Student: How does a nanobody grip a site where arginines, a lysine and an aspartate mingle with hydrophobic side chains and exposed backbone? The target is ribosome-binding factor A from the Parcubacteria group: MNDSRRQNKVAEAIAHQAGEFLVRYVRGGGALITVTHADIAPDLKQVTIFVSVLPKTLEEKTLKALKRLRTDFHDYLKAKTVLRNVPTVDFAIDLGEHNRQRIDELTRKDITRGDSYTRKP

The starting nanobody is: QVQLVESGGGLVQAGGSLRLSCAASGRSVSRMNVAWFRQAPGKEREFVAAVTILDTITYADSVKGRFTISRDNAKNTVFLQMNSLKPEDTAVYYCAATPLSGPLSRPESLDYWGQGTQVTVSS

Backbone model:
Amino acid sequence: MNDSRRQNKVAEAIAHQAGEFLVRYVRGGGALITVTHADIAPDLKQVTIFVSVLPKTLEEKTLKALKRLRTDFHDYLKAKTVLRNVPTVDFAIDLGEHNRQRIDELTRKDITRGDSYTRKP
Amino acid sequence: QVQLVESGGGLVQAGGSLRLSCAASGRSVSRMNVAWFRQAPGKEREFVAAVTILDTITYADSVKGRFTISRDNAKNTVFLQMNSLKPEDTAVYYCAATPLSGPLSRPESLDYWGQGTQVTVSS
């Protein structure tokens, strides 16, 4: 078996870069978008970035926008990482985090929050 | 690189309608935030309407209910439908865009600008 520790380190680095990318390109739309993790294929040729979106009503709209930005994120990774071959990127909703968010919304119904990232120049 | 070309301006009577087009090249309009601004002679450039990458739409208060912004990804074009036009809508209308997040009502947040199209509304 190849080094799953290596796969995890690469996936974590990519997830971190996805977080930075979202702040720069997608922030300010009324949605709180959080990168929860990334899954990278064993051959390191494909990666899926998992996100959570609050409120849930913006989830599908946000995912559609993120999928349009796959090439932009791929180019961003090429500029920001030392990976020799940047994997093909896709985005998906984190279904585990999706359940957690729904539970949190039901328990926190006395407060509606829209957290957003601060824009950087 | 990215270029924006406005069209559809002209002379129209008060109460009339015009549709402006902003044709983009070099980047898909689906991967940019796009805004319309206008500038009347002797005045500062003024925000009119915007559509974000997340398809969120905003309008200046002065045009709400009369103007509609839309995006057509197949044509790589953003439109501004202007109804119930008034003489005070007379201005050069500019299309502007940025792939970056931020307040689209501020001209300094936009990276790309068209050359503008004249709209003149007569009484």

Tutor: It must reconcile charge, shape and hydrogen bonding. Here, both the structures and the binding effects judged from them are computed, not measured. Numbering is sequential along each chain, with no antibody scheme, and each round alters the incumbent, the best design so far.

Student: Binder S101, in CDR3, hydrogen-bonds to the backbone of target V23 and R24 and rests against target R27. What is predicted for S101->L?

Tutor: Decline, and a steep one. No reliable bound arrangement emerges, perhaps because leucine adds bulk and lacks serine's hydrogen-bonding hydroxyl.

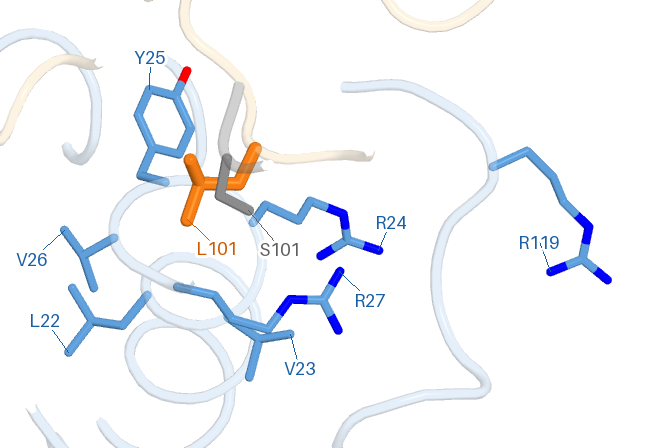
S101->L near target V23, R24 and R27, with the old side chain gray, the new one orange and target residues blue. In every panel, a dashed line is a polar contact in that particular model; the discussion ignores those that don't recur across predictions.

Student: Binder R31, in CDR1, touches target R68 and L69 and salt-bridges to D72; binder I53, in CDR2, has a backbone hydrogen bond to R68. Do R31->Q and I53->L together change the hold?

Tutor: Yes, the predicted hold is far weaker, with no dependable pose. Losing the charge opposite D72 could explain it, but neither substitution is isolated.

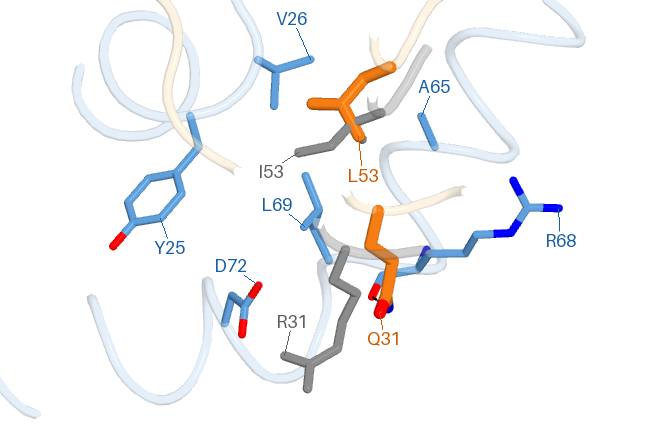
R31->Q and I53->L with target R68, L69 and D72.

Student: Binder D55, in CDR2, only grazes target K61 and R68. Suppose D55->W were introduced?

Tutor: Binding would probably weaken greatly. The modelled placement becomes uncertain, which aspartate's faint contacts do not explain.

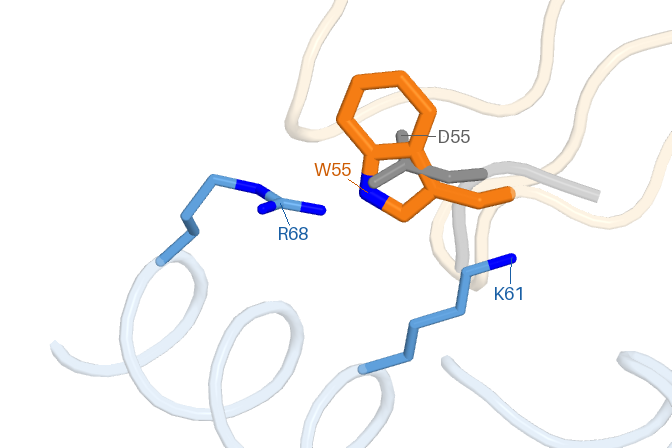
D55->W beside target K61 and R68.

Student: Binder R31 pairs with target D72, while CDR2's L54 nestles against target V26, G29 and T62. What's the verdict on R31->H with L54->K?

Tutor: Unfavorable: much weaker predicted binding, and no convincing complex. Mostly neutral histidine may forfeit the salt bridge, and lysine brings charge into a largely nonpolar contact. Either could be responsible.

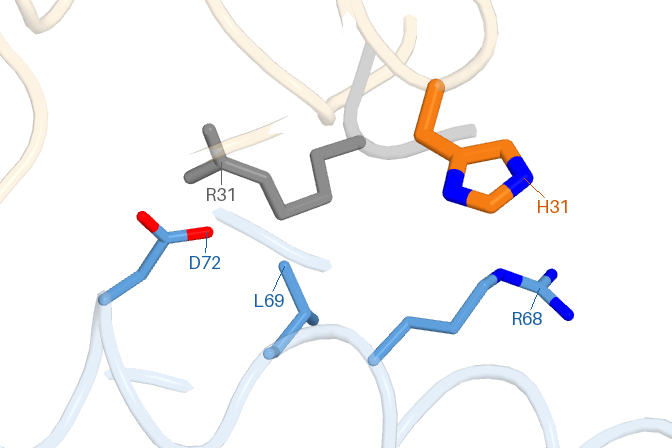
R31->H near target R68, L69 and D72.

Student: Binder S105, in CDR3, has no lasting target contact. The expected effect of S105->T?

Tutor: None. Threonine also stays clear of the target, and binder R31 loses its packing against target D72 without evident cost. Serine stays.

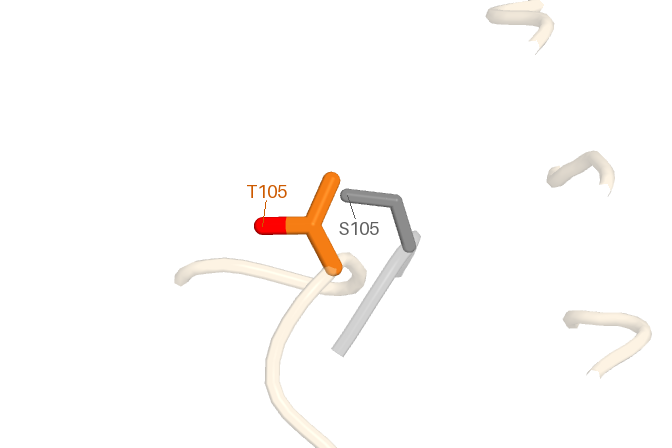
S105->T, with no target residue close enough to draw.

Student: Returning to binder S101 and its bonds to the target backbone, does S101->F alter the grip?

Tutor: Yes, it is predicted to lose hold badly, leaving no trustworthy pose. Like leucine, phenylalanine cannot replace the hydroxyl and probably crowds the backbone.

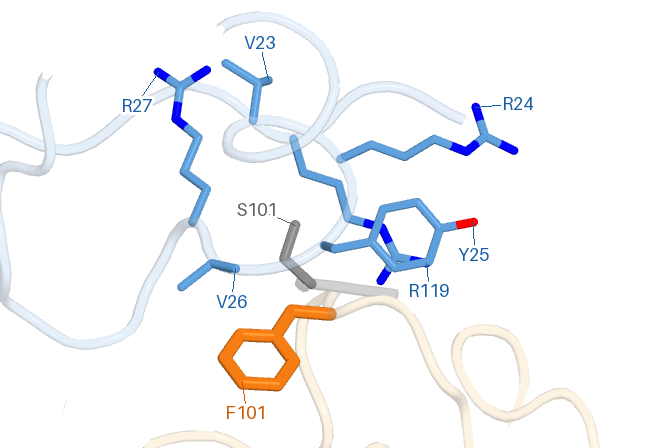
S101->F laid onto the incumbent's pose, near target V23 through R27.

Student: Binder S109, in CDR3, hydrogen-bonds to target R119. What would S109->A do to binding?

Tutor: Probably very little. Alanine loses the contact, suggesting that this bond is dispensable. The incumbent stands.

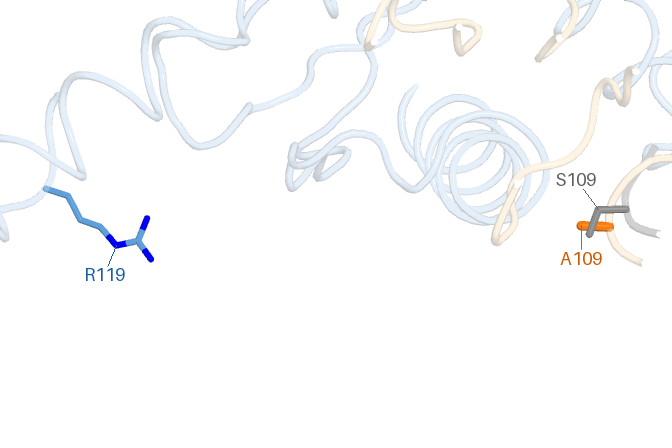
S109->A beside target R119.

Student: What's the verdict on I57->T, at a CDR2 position without steady target contact?

Tutor: Indifferent: no real predicted change, so it is not kept. Threonine finds no partner either. Binder R31 stops packing against target D72, and binder framework residue R71 no longer sits close to the like-charged target R68.

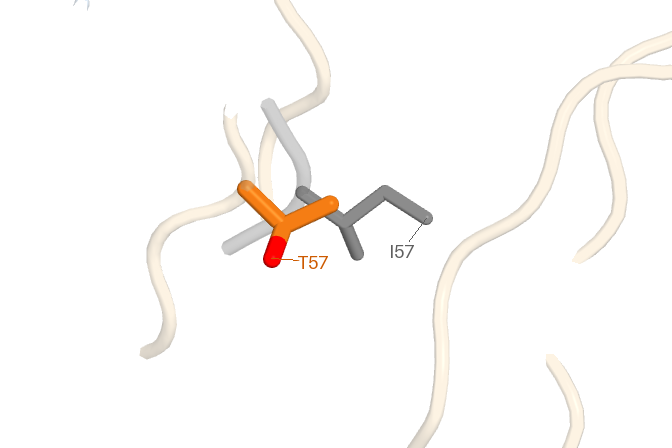
I57->T, with no target residue within drawing range.

Student: Binder S30, in CDR1, leans on target R68 and has a backbone hydrogen bond to it. Briefly, what follows from S30->Q?

Tutor: No appreciable predicted change. Glutamine preserves both contacts, and binder L54 gains a backbone hydrogen bond to target K61, apparently worth little. The starting design remains the incumbent.

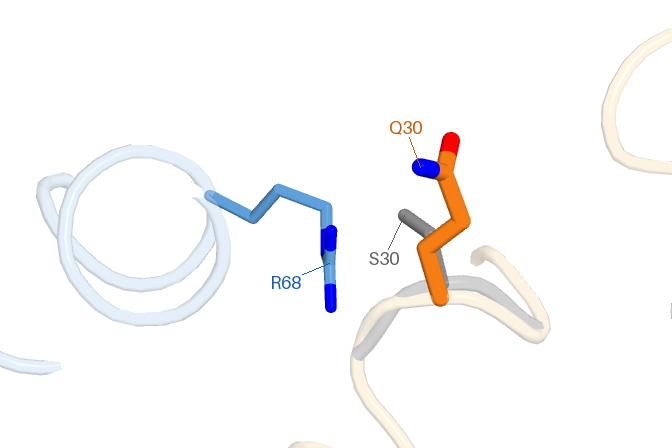
S30->Q beside target R68.

Student: If we swap in S30->D, facing that same arginine, does the binder hold differently?

Tutor: Yes, it is predicted to hold better. Aspartate keeps both contacts and adds a salt bridge to target R68, though binder R31 loses its packing on target D72. Since neutral glutamine brings no gain, the negative charge is the likely benefit. D30 is carried forward.

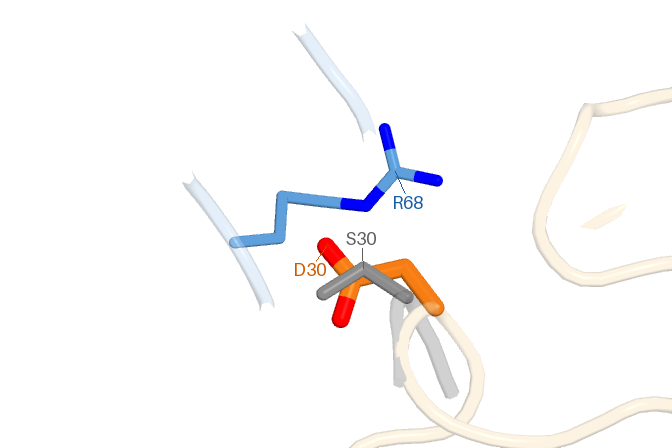
S30->D beside target R68.

Student: Binder T52, in CDR2, lacks a steady contact, and L100, in CDR3, lies against target R24 and Y25. Suppose T52->N and L100->F came together?

Tutor: Binding would likely improve, and both join the incumbent. N52 hydrogen-bonds to the backbone of target G29, while F100 offers R24 and Y25 a flat ring that may suit their planar groups. Binder I53 now touches target L69, and binder P99 leaves Y25. The credit cannot be divided between the substitutions.

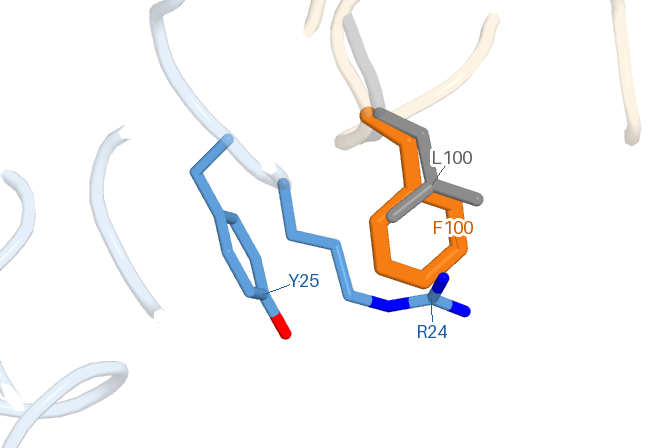
L100->F with target R24 and Y25.

Student: The binder's own R27, in CDR1, salt-bridges to target D72, and its S101 bonds to the target backbone. Your verdict on R27->D with S101->Q?

Tutor: Unfavorable: far weaker computed binding, without a credible pose. Aspartate could repel D72, and glutamine may be too long for serine's place, but their effects are entangled.

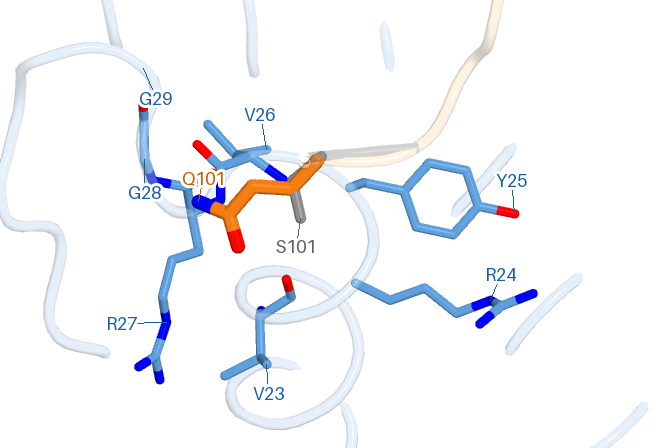
S101->Q laid onto the incumbent's pose, near target V23 through G29.

Student: Binder D55 still just brushes target K61 and R68. A verdict on the predicted effect of D55->Y?

Tutor: None. Tyrosine hydrogen-bonds to R68 and packs against it, yet brings no advantage, so aspartate stays. Losing the charge or adding a ring therefore seems insufficient to explain tryptophan's result, although the incumbent has since changed.

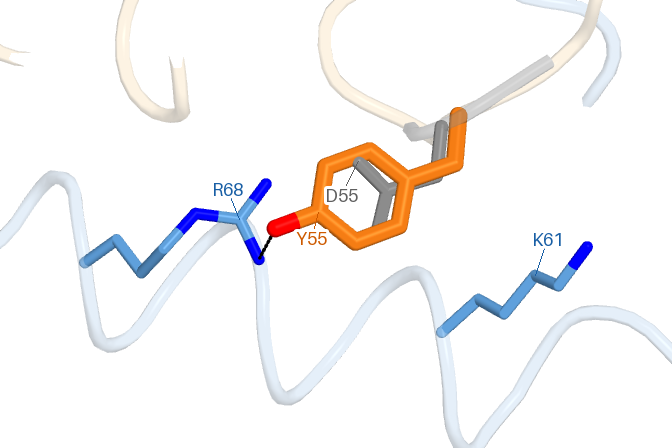
D55->Y beside target K61 and R68.

Student: Binder T56, in CDR2, scarcely reaches target G29 and K61. Does T56->L change the hold?

Tutor: Yes, the modelled hold is better, and L56 is kept. Leucine reaches target L58, plausibly burying hydrophobic surface, even as binder L54 loses contact with target V26.

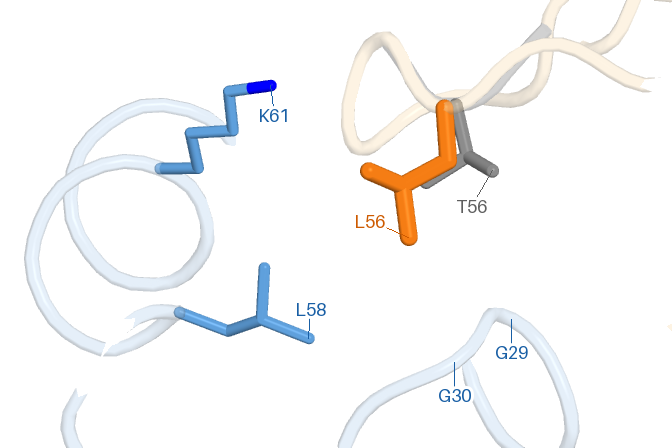
T56->L with target G29, G30, L58 and K61.

Student: Binder D30 retains its packing and backbone bond with target R68, though the salt bridge no longer appears, and binder D55 skims target K61 and R68. Suppose we introduce D30->Y and D55->G?

Tutor: Binding would probably weaken, so neither is adopted. Y30 still touches R68, but the backbone bonds to it from binder positions 30 and 53 disappear. G55 merely grazes K61, binder L54 regains target V26, and binder R71 is no longer near R68. Removing both acids may unsettle that target arginine, though neither substitution can be blamed alone.

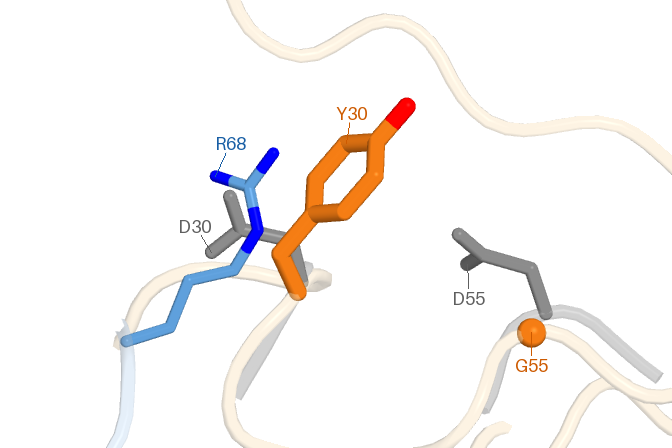
D30->Y and D55->G around target R68.

Student: Binder S101 bonds to the backbone of target V23 and R24 and now touches target V26 and R27. What's the verdict on S101->N?

Tutor: Unfavorable: weaker predicted binding, so serine stays. Asparagine keeps the backbone-to-backbone bond with R24, contacts target Y25, V26 and R27, and bonds to the backbone of that R27. Serine's side-chain bonds to V23 and R24 are lost, suggesting that polarity needs the matching geometry.

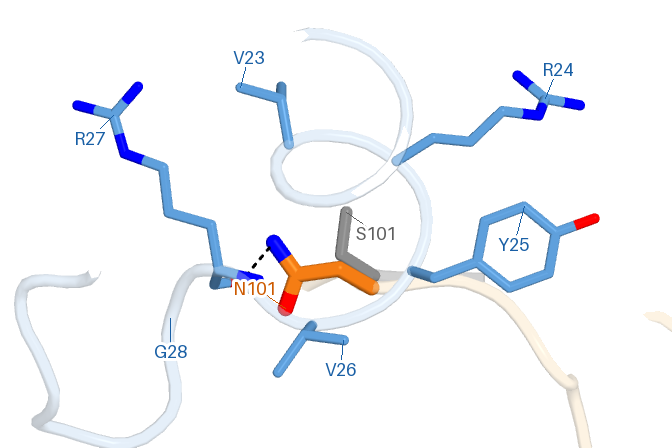
S101->N near target V23 through G28.

Student: Which design comes out best overall?

Tutor: The one carrying S30->D, T52->N, T56->L and L100->F, with a confidently modelled interface and far better predicted binding than the start: QVQLVESGGGLVQAGGSLRLSCAASGRSVDRMNVAWFRQAPGKEREFVAAVNILDLITYADSVKGRFTISRDNAKNTVFLQMNSLKPEDTAVYYCAATPFSGPLSRPESLDYWGQGTQVTVSS

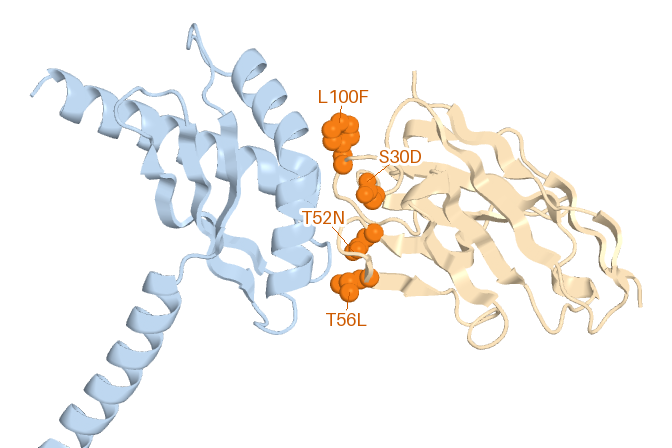
The whole final complex, with the target pale blue, the binder pale orange and the substituted side chains as orange spheres.

Student: So what does this target want from a binder?

Tutor: The predictions favor a small hydroxyl at binder position 101, bonded to the backbone of target V23 and R24. They favor an acid at binder position 30 beside target R68, with backbone bonds from positions 30 and 53 intact, and a hydrophobic side chain at 56 against target L58. Binder N52 and F100 are favored as a pair, an amide for the target's G29 backbone and a ring for its R24 and Y25.

Keeping binder arginines 27 and 31 opposite target D72, and leucine at binder position 54, also looks prudent, though that evidence comes from paired substitutions. The changes tried at binder positions 57, 105 and 109 matter little. The predictions argue against larger side chains at 101, tryptophan at 55, and combining tyrosine at 30 with glycine at 55.